User: The target is a winged helix-turn-helix transcriptional regulator from Corynebacterium.

Target sequence: MPHSTPTTAELAARLTALEERVSELEHGATTEKTIDAAAAGTVHFSGEVALPMGEVKYQWVRPVDLLIETAWEDSFSRISALAHPLRAQILRHLLRQAASVAELVSAEVVSSAGTAYHHISALETAGWVVKQRGVYSIPPARIVPLLCLIACGENH

Starting minibinder: DDYIKLELEVDADQDADSILELMKNLRKEFKDFNLKFKLEESEDGKKITLYMVGVRKTEEELEQ

Computed backbone of the complex, before any changes:
């Protein structure tokens, strides 16, 4: 094998290191105790998404009576952050690839860095994007919910 | 039922700190849930899949 590929030992060491770090995190997680069947029924939303940057499978099940009782103002505040054409263009780009502000301007998704920061700040505050080392991406747990919202807004 | 399931596939050469940061962010986002994580490596060793399952904490657990 003339190419540089990880050896079996290197892969085993990397997996062991990850498992040790995950085990440490799981120490704080408790097991079990499901709440049994919701009397008013449930709402399900799910998706299997294969994007250029990776695959995500997602499922969330919510009791109807808890959804009725939740603070809808908070939910609508986060949803309303999506209601802007430039933010839609930014999110569409980020579904294909994570990007810095400079990359969004260079790709002509936004006209200027100032405009980009304005809209990205609103999306970040609402939890639709995160920043890591100057690069913005959609949190994996937000990808399917975002696409569900787009689908729910479609005309018949 | 009040649960979430998430499955994320990432490159196996990704920095372990990046995976741990992802788990930290998920625990923060789903703080009202009891979460379980599992990592699984692909047969060719090039991909790692992060599985997450969460069930909402009971009122008793939230009060502790």
């Amino acid at each position: 094998m003339p190419h540089s590929t990880p050896t079996t030992a290197e892969l085993a060491a990397r997996l062991t290191a990850l498992e040790e770090r995950v085990s440490e995190l799981e120490h704080g997680a408790t097991t079990e105790k499901t709440i049994d069947a919701a009397a008013a029924g449930t709402v399900h939303f799910s998706g299997e998404v294969a994007l250029p940057m990776g695959e995500v499978k997602y499922q969330w099940v919510r009791p109807v009576d808890l959804l009725i009782e939740t603070a809808w103002e908070d939910s609508f505040s986060r949803i309303s952050a999506l209601a802007h054409p430039l933010r839609a263009q930014i999110l569409r780009h980020l579904l294909r690839q994570a990007a810095s502000v400079a990359e969004l301007v260079s790709a002509e998704v936004v006209s200027s860095a100032g405009t980009a920061y304005h809209h990205i700040s609103a999306l970040e505050t609402a939890g639709w994007v995160v920043k890591q080392r100057g690069v913005y991406s959609i949190p994996p747990a937000r990808i399917v919910p975002l696409l569900c919202l787009i689908a729910c807004g479609e005309n018949h | 039922d009040d649960y979430i399931k998430l499955e994320l596939e990432v490159d196996a050469d990704q920095d372990a700190d990046s995976i741990l940061e992802l788990m930290k962010n998920l625990r923060k986002e789903f703080k009202d849930f009891n979460l379980k994580f599992k990592l699984e490596e692909s047969e060719d060793g090039k991909k790692i899949t992060l599985y997450m399952v969460g069930v909402r904490k009971t009122e008793e657990e939230l009060e502790q």

Model: Every structure and binding outcome here comes from prediction rather than measurement.

User: Imagine the binder with only E9T changed. How does its affinity compare?

Model: Predicted affinity is higher, and this variant becomes the working design. Binder E9, on the first strand, makes a backbone hydrogen bond with target E55, but their negative charges sit close together. Threonine keeps the bond and probably relieves that repulsion. The pose shifts, and binder F30 loses contact with target W60.

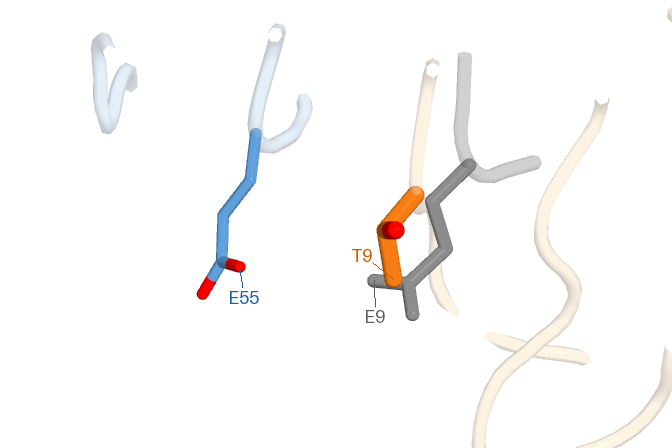
E9T beside target E55, with the old side chain gray, the new one orange and the target blue. These views use one predicted model apiece and draw its polar contacts as dashes; a bond that most other predictions lack is treated as absent in the text.

User: Any binding penalty from D2E+F30W+R56G?

Model: Yes, a penalty is predicted. The binder's loop residue D2 forms a salt bridge with target R62, whereas E2 lies near the target's acidic D65 and E69 in a different pose. Binder W30 rests against target W60 and R62, and G56 removes a positive charge near R62. Trading attraction for repulsion at position 2 may hurt, but no substitution is isolated.

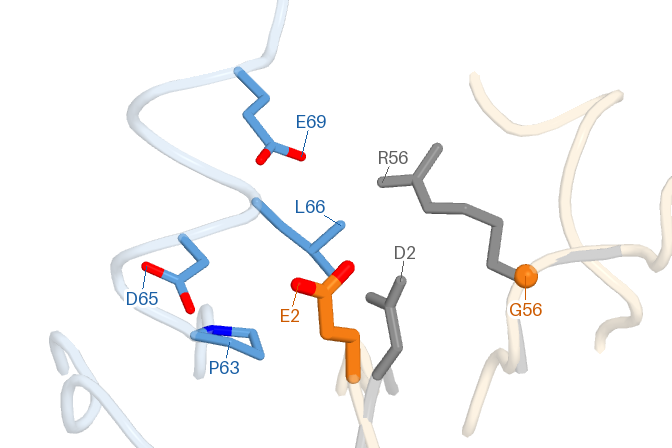
D2E+R56G near target P63, D65, L66 and E69, with the old binder overlaid on the new pose.

User: Evaluate the effect of D1R+E21R+E29L.

Model: Predicted affinity decreases. In the working design, D1 grazes the target, while helix residue E21 touches target Q132 and E29 pairs with target R142. The variant cannot be placed reliably, so blaming the loss of that salt bridge is only a guess.

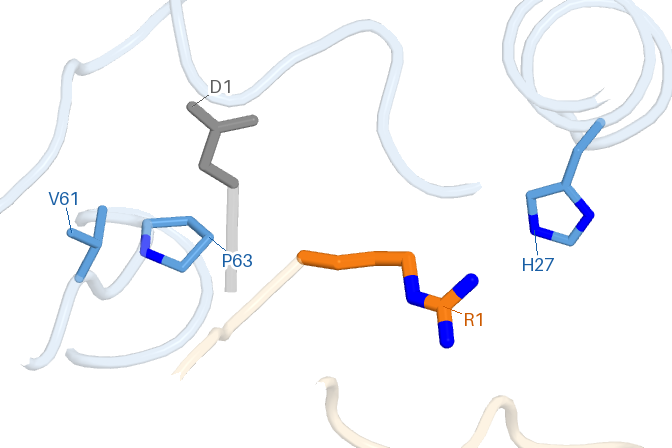
D1R overlaid on the earlier pose, near target H27, V61 and P63.

User: How does a variant differing only by I4V compare?

Model: It has higher predicted affinity, so I4V is carried forward. On the binder's first strand, I4 contacts target Y58, while V4 meets both Y58 and W60. Valine suits strands, and its smaller side chain may fit these aromatic rings better.

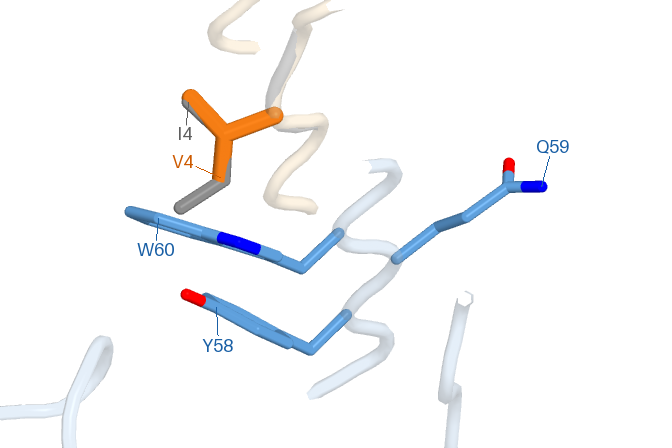
I4V with target Y58, Q59 and W60.

User: Does F30V cost any binding?

Model: Yes, according to the prediction. The binder's loop residue F30 now lies against target W60 and A141. Valine makes no lasting contact and the pose shifts, suggesting it is too short for this hydrophobic patch.

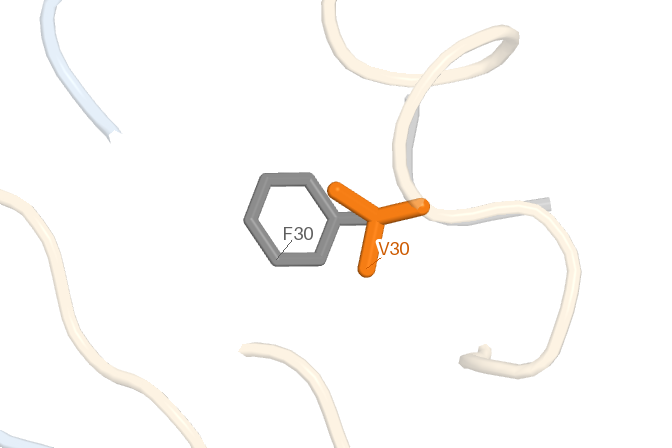
F30V, with the old binder overlaid on the new pose.

User: What effect does F30L have?

Model: It has no discernible effect on predicted affinity, and F30 stays. Leucine also loses the contacts with target W60 and A141, while binder R56 meets target R62 in a shifted pose. Losing the ring's contacts therefore cannot by itself explain valine's penalty.

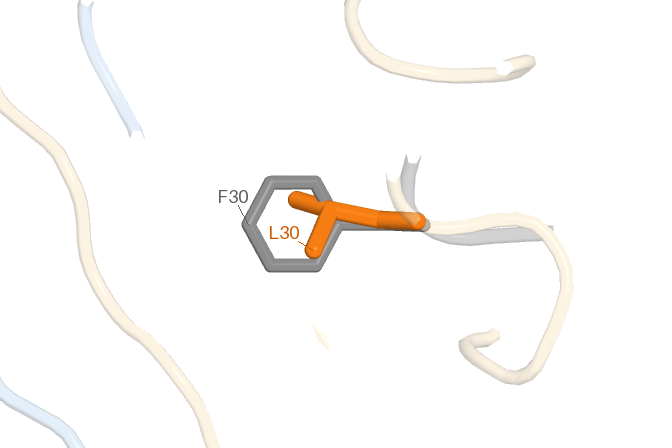
F30L, with the old binder superimposed on the new pose.

User: Suppose only L6A is introduced. How does affinity compare?

Model: It is predicted to be far lower. From the binder's first strand, L6 reaches target Y58 and A141, whereas alanine only brushes target K57 and Y58. The pose shifts, and binder Y3 stops resting against target Q59. Leucine's bulk probably anchors the strand.

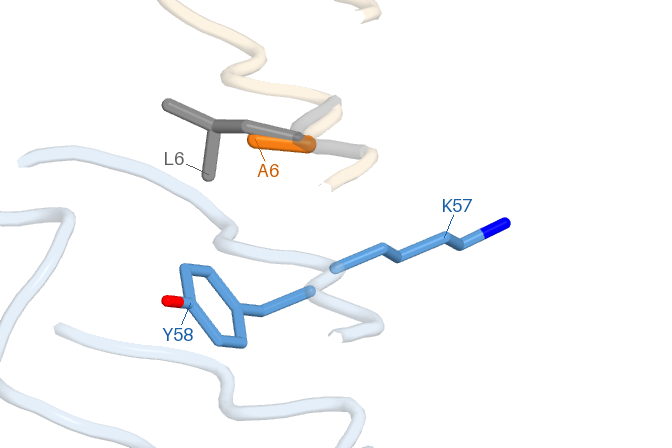
L6A near target K57 and Y58, with the old binder overlaid on the new pose.

User: Any penalty from F33Y?

Model: None; it is a predicted bonus and joins the working design. F33, on the binder's second strand, leans on target W60. With a shift in pose, tyrosine hydrogen-bonds to target W60 and R62, so its hydroxyl appears to suit this partly polar patch.

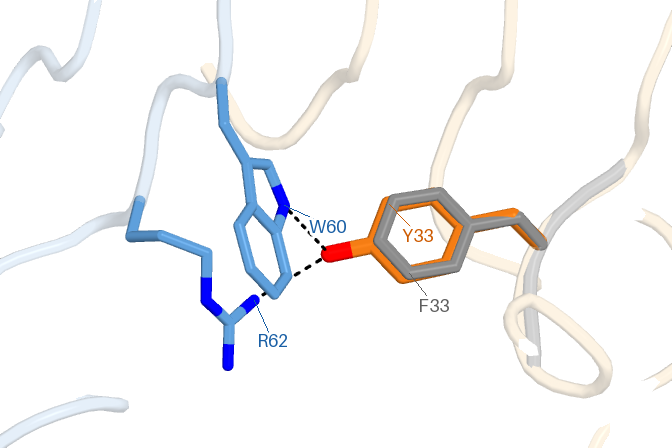
F33Y with target W60 and R62, the old binder overlaid on the new pose.

User: Evaluate K5E+L6M+E21L.

Model: Computed affinity is about the same, so none is kept. Although the pose shifts, binder E5 retains the backbone bond to target Q59, and helix position 21 still touches target Q132. Binder M6 keeps leucine's contacts with target Y58 and P140 and adds A141, plausibly supplying the bulk alanine lacks.

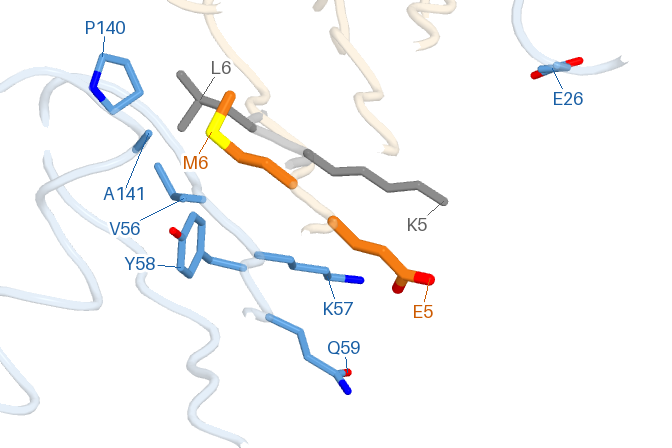
K5E+L6M among target residues including Y58, Q59, P140 and A141.

User: Imagine D1S alone. How does it compare?

Model: Predicted affinity is comparable, and D1 stays. Either residue at the binder's tip only skims target T42, V61, R62 and P63. New contacts of binder K5 with target V22 and binder V53 with target L18 bring no evident gain.

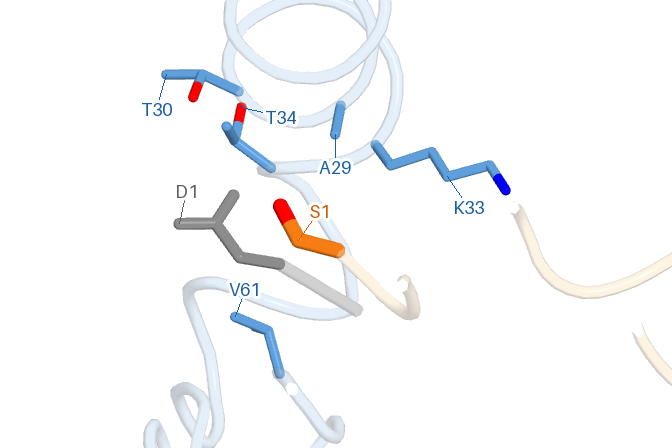
D1S near target A29, T30, K33, T34 and V61.

User: Is there a penalty for K5I+D11P+K36T?

Model: None is predicted, and no bonus either, so the working design stands. Binder position 5 again bonds to target Q59 through its backbone, which may explain its tolerance. Binder P11 gains only a glancing contact with target M53, and position 36 remains unengaged. A salt bridge also appears between binder K47 and target E55.

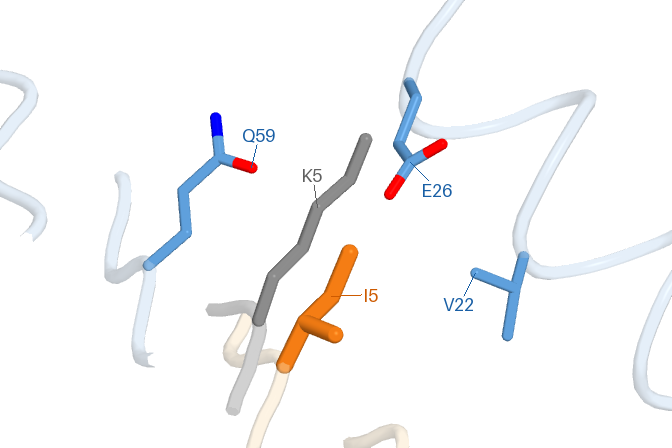
K5I with target V22, E26 and Q59.

User: How does E40A affect affinity?

Model: No discernible effect is predicted, and it is not adopted. Neither glutamate nor alanine at this spot on the binder's second strand holds any contact with the target.

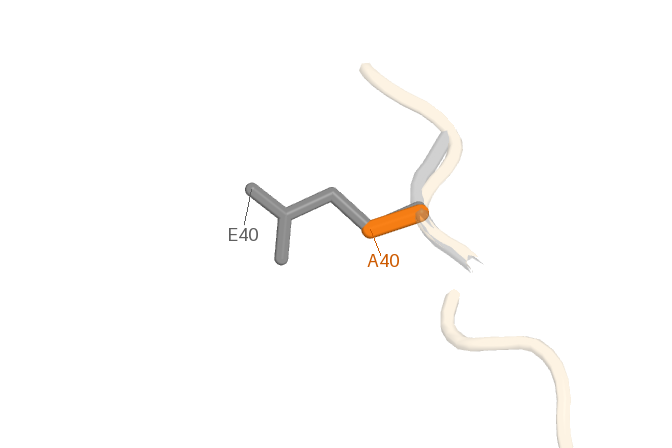
E40A on the binder.

User: How does a variant with D2I+V4F+T9H compare?

Model: Its predicted affinity is far lower. In the working design, D2 pairs with target R62, V4 fits against target Y58 and W60, and T9 bonds to the backbone of target E55. No reliable pose emerges for the variant. Phenylalanine may crowd the rings, and isoleucine cannot form a salt bridge, but the three effects cannot be separated.

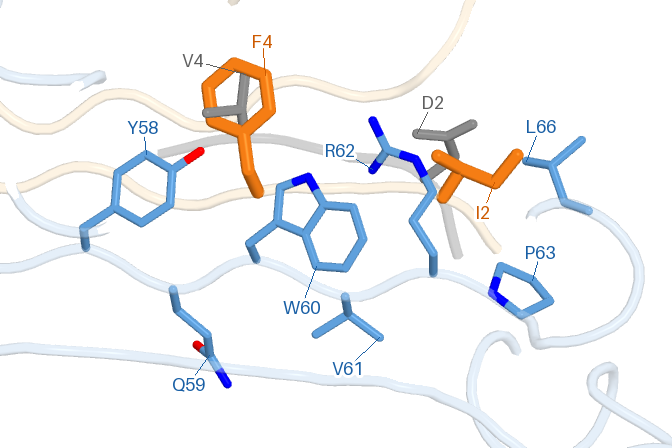
D2I+V4F near target residues including Y58, W60, R62 and P63.

User: Any binding penalty from S18Y+E21N+N25W?

Model: None; predicted binding improves, and all three helix substitutions are carried forward. Binder N25 has no lasting contact, whereas W25 spreads across target V130, P139, A141 and R142. Binder N21 hydrogen-bonds to target Q132, which E21 only touches. Binder Y18 gives up serine's hydrogen bond to target R133 and grazes Q132 and P140.

As the pose shifts, binder D15 hydrogen-bonds to target Q132 and binder D17 forms a salt bridge with target R133. Tryptophan's broad ring is a plausible contributor, but the gain belongs to the set.

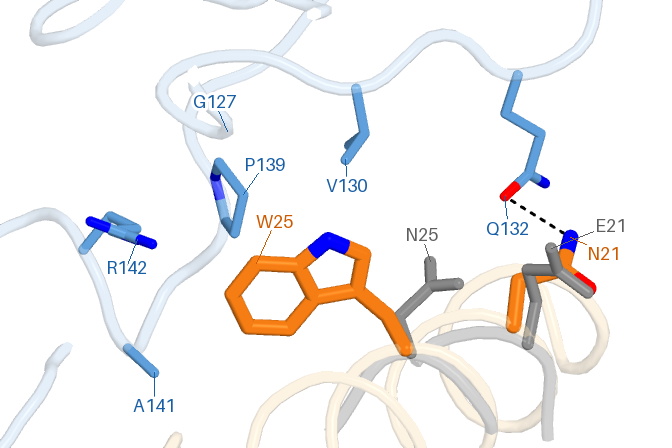
E21N+N25W near target V130, Q132, P139, A141 and R142, with the old binder overlaid on the new pose.

User: Evaluate D1S on this working design.

Model: Again, predicted affinity is essentially unchanged, and D1 stays. Both side chains make the same faint contacts as before, and a new contact between binder L8 and target M53 brings no apparent benefit.

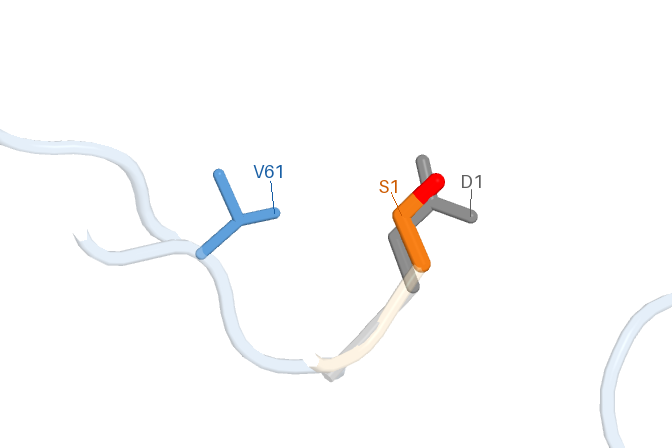
D1S near target V61, with the old binder overlaid on the new pose.

User: And how does E40A compare in this background?

Model: Expected affinity is comparable, so E40 stays. Neither side chain engages the target, which probably explains the indifference.

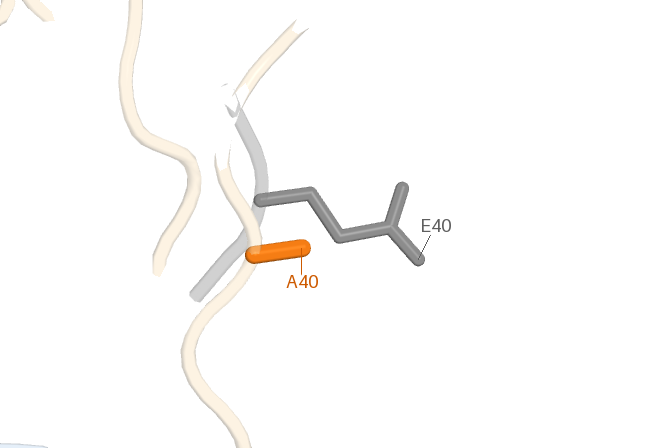
The binder's E40A substitution.

User: Does Y33E carry a penalty?

Model: Neither penalty nor bonus is predicted, so Y33 remains. Tyrosine rests on target W60 and hydrogen-bonds to it and R62; glutamate instead forms a salt bridge with R62. Binder V4 and F30 lose contact with target W60, while binder E29 gains a salt bridge with target R78. The new polar contacts may offset the lost packing.

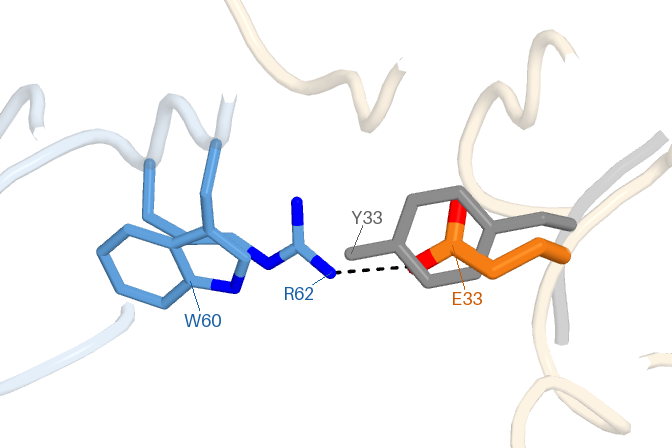
Y33E with target W60 and R62.

User: Which design is best overall, and what does this target want?

Model: The best carries I4V+E9T+S18Y+E21N+N25W+F33Y and is predicted to bind far better than the start, with a confidently modelled interface.

Its sequence: DDYVKLELTVDADQDADYILNLMKWLRKEFKDYNLKFKLEESEDGKKITLYMVGVRKTEEELEQ

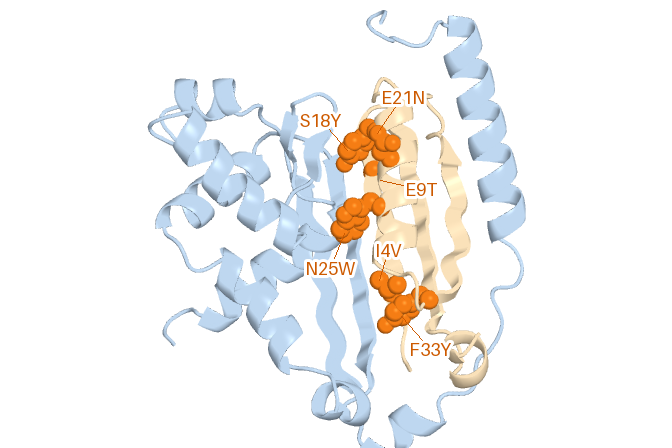
The final complex, with the target pale blue, the binder pale orange and side chains differing from the start as orange spheres.

The predictions favor a binder strand whose positions 3, 5, 7 and 9 pair through the backbone with target V61, Q59, K57 and E55. Along it, they favor compact valine at 4, a sizeable hydrophobic side chain at 6, and neutral threonine over glutamate at 9.

Around target W60 and R62, the favored binder has aspartate at 2, phenylalanine or leucine at 30, and a polar partner at 33, either tyrosine or glutamate. On the binder's helix, Y18, N21 and W25 are favored together, with nearby acidic residues meeting target R133 and R142. Binder positions 1, 5 and 40 appear to offer little gain.

The predictions argue against alanine at 6 and valine at 30. More tentatively, since the evidence comes from combined substitutions, they also discourage a bulky ring at 4 and giving up the binder's salt bridges at 2 and 29.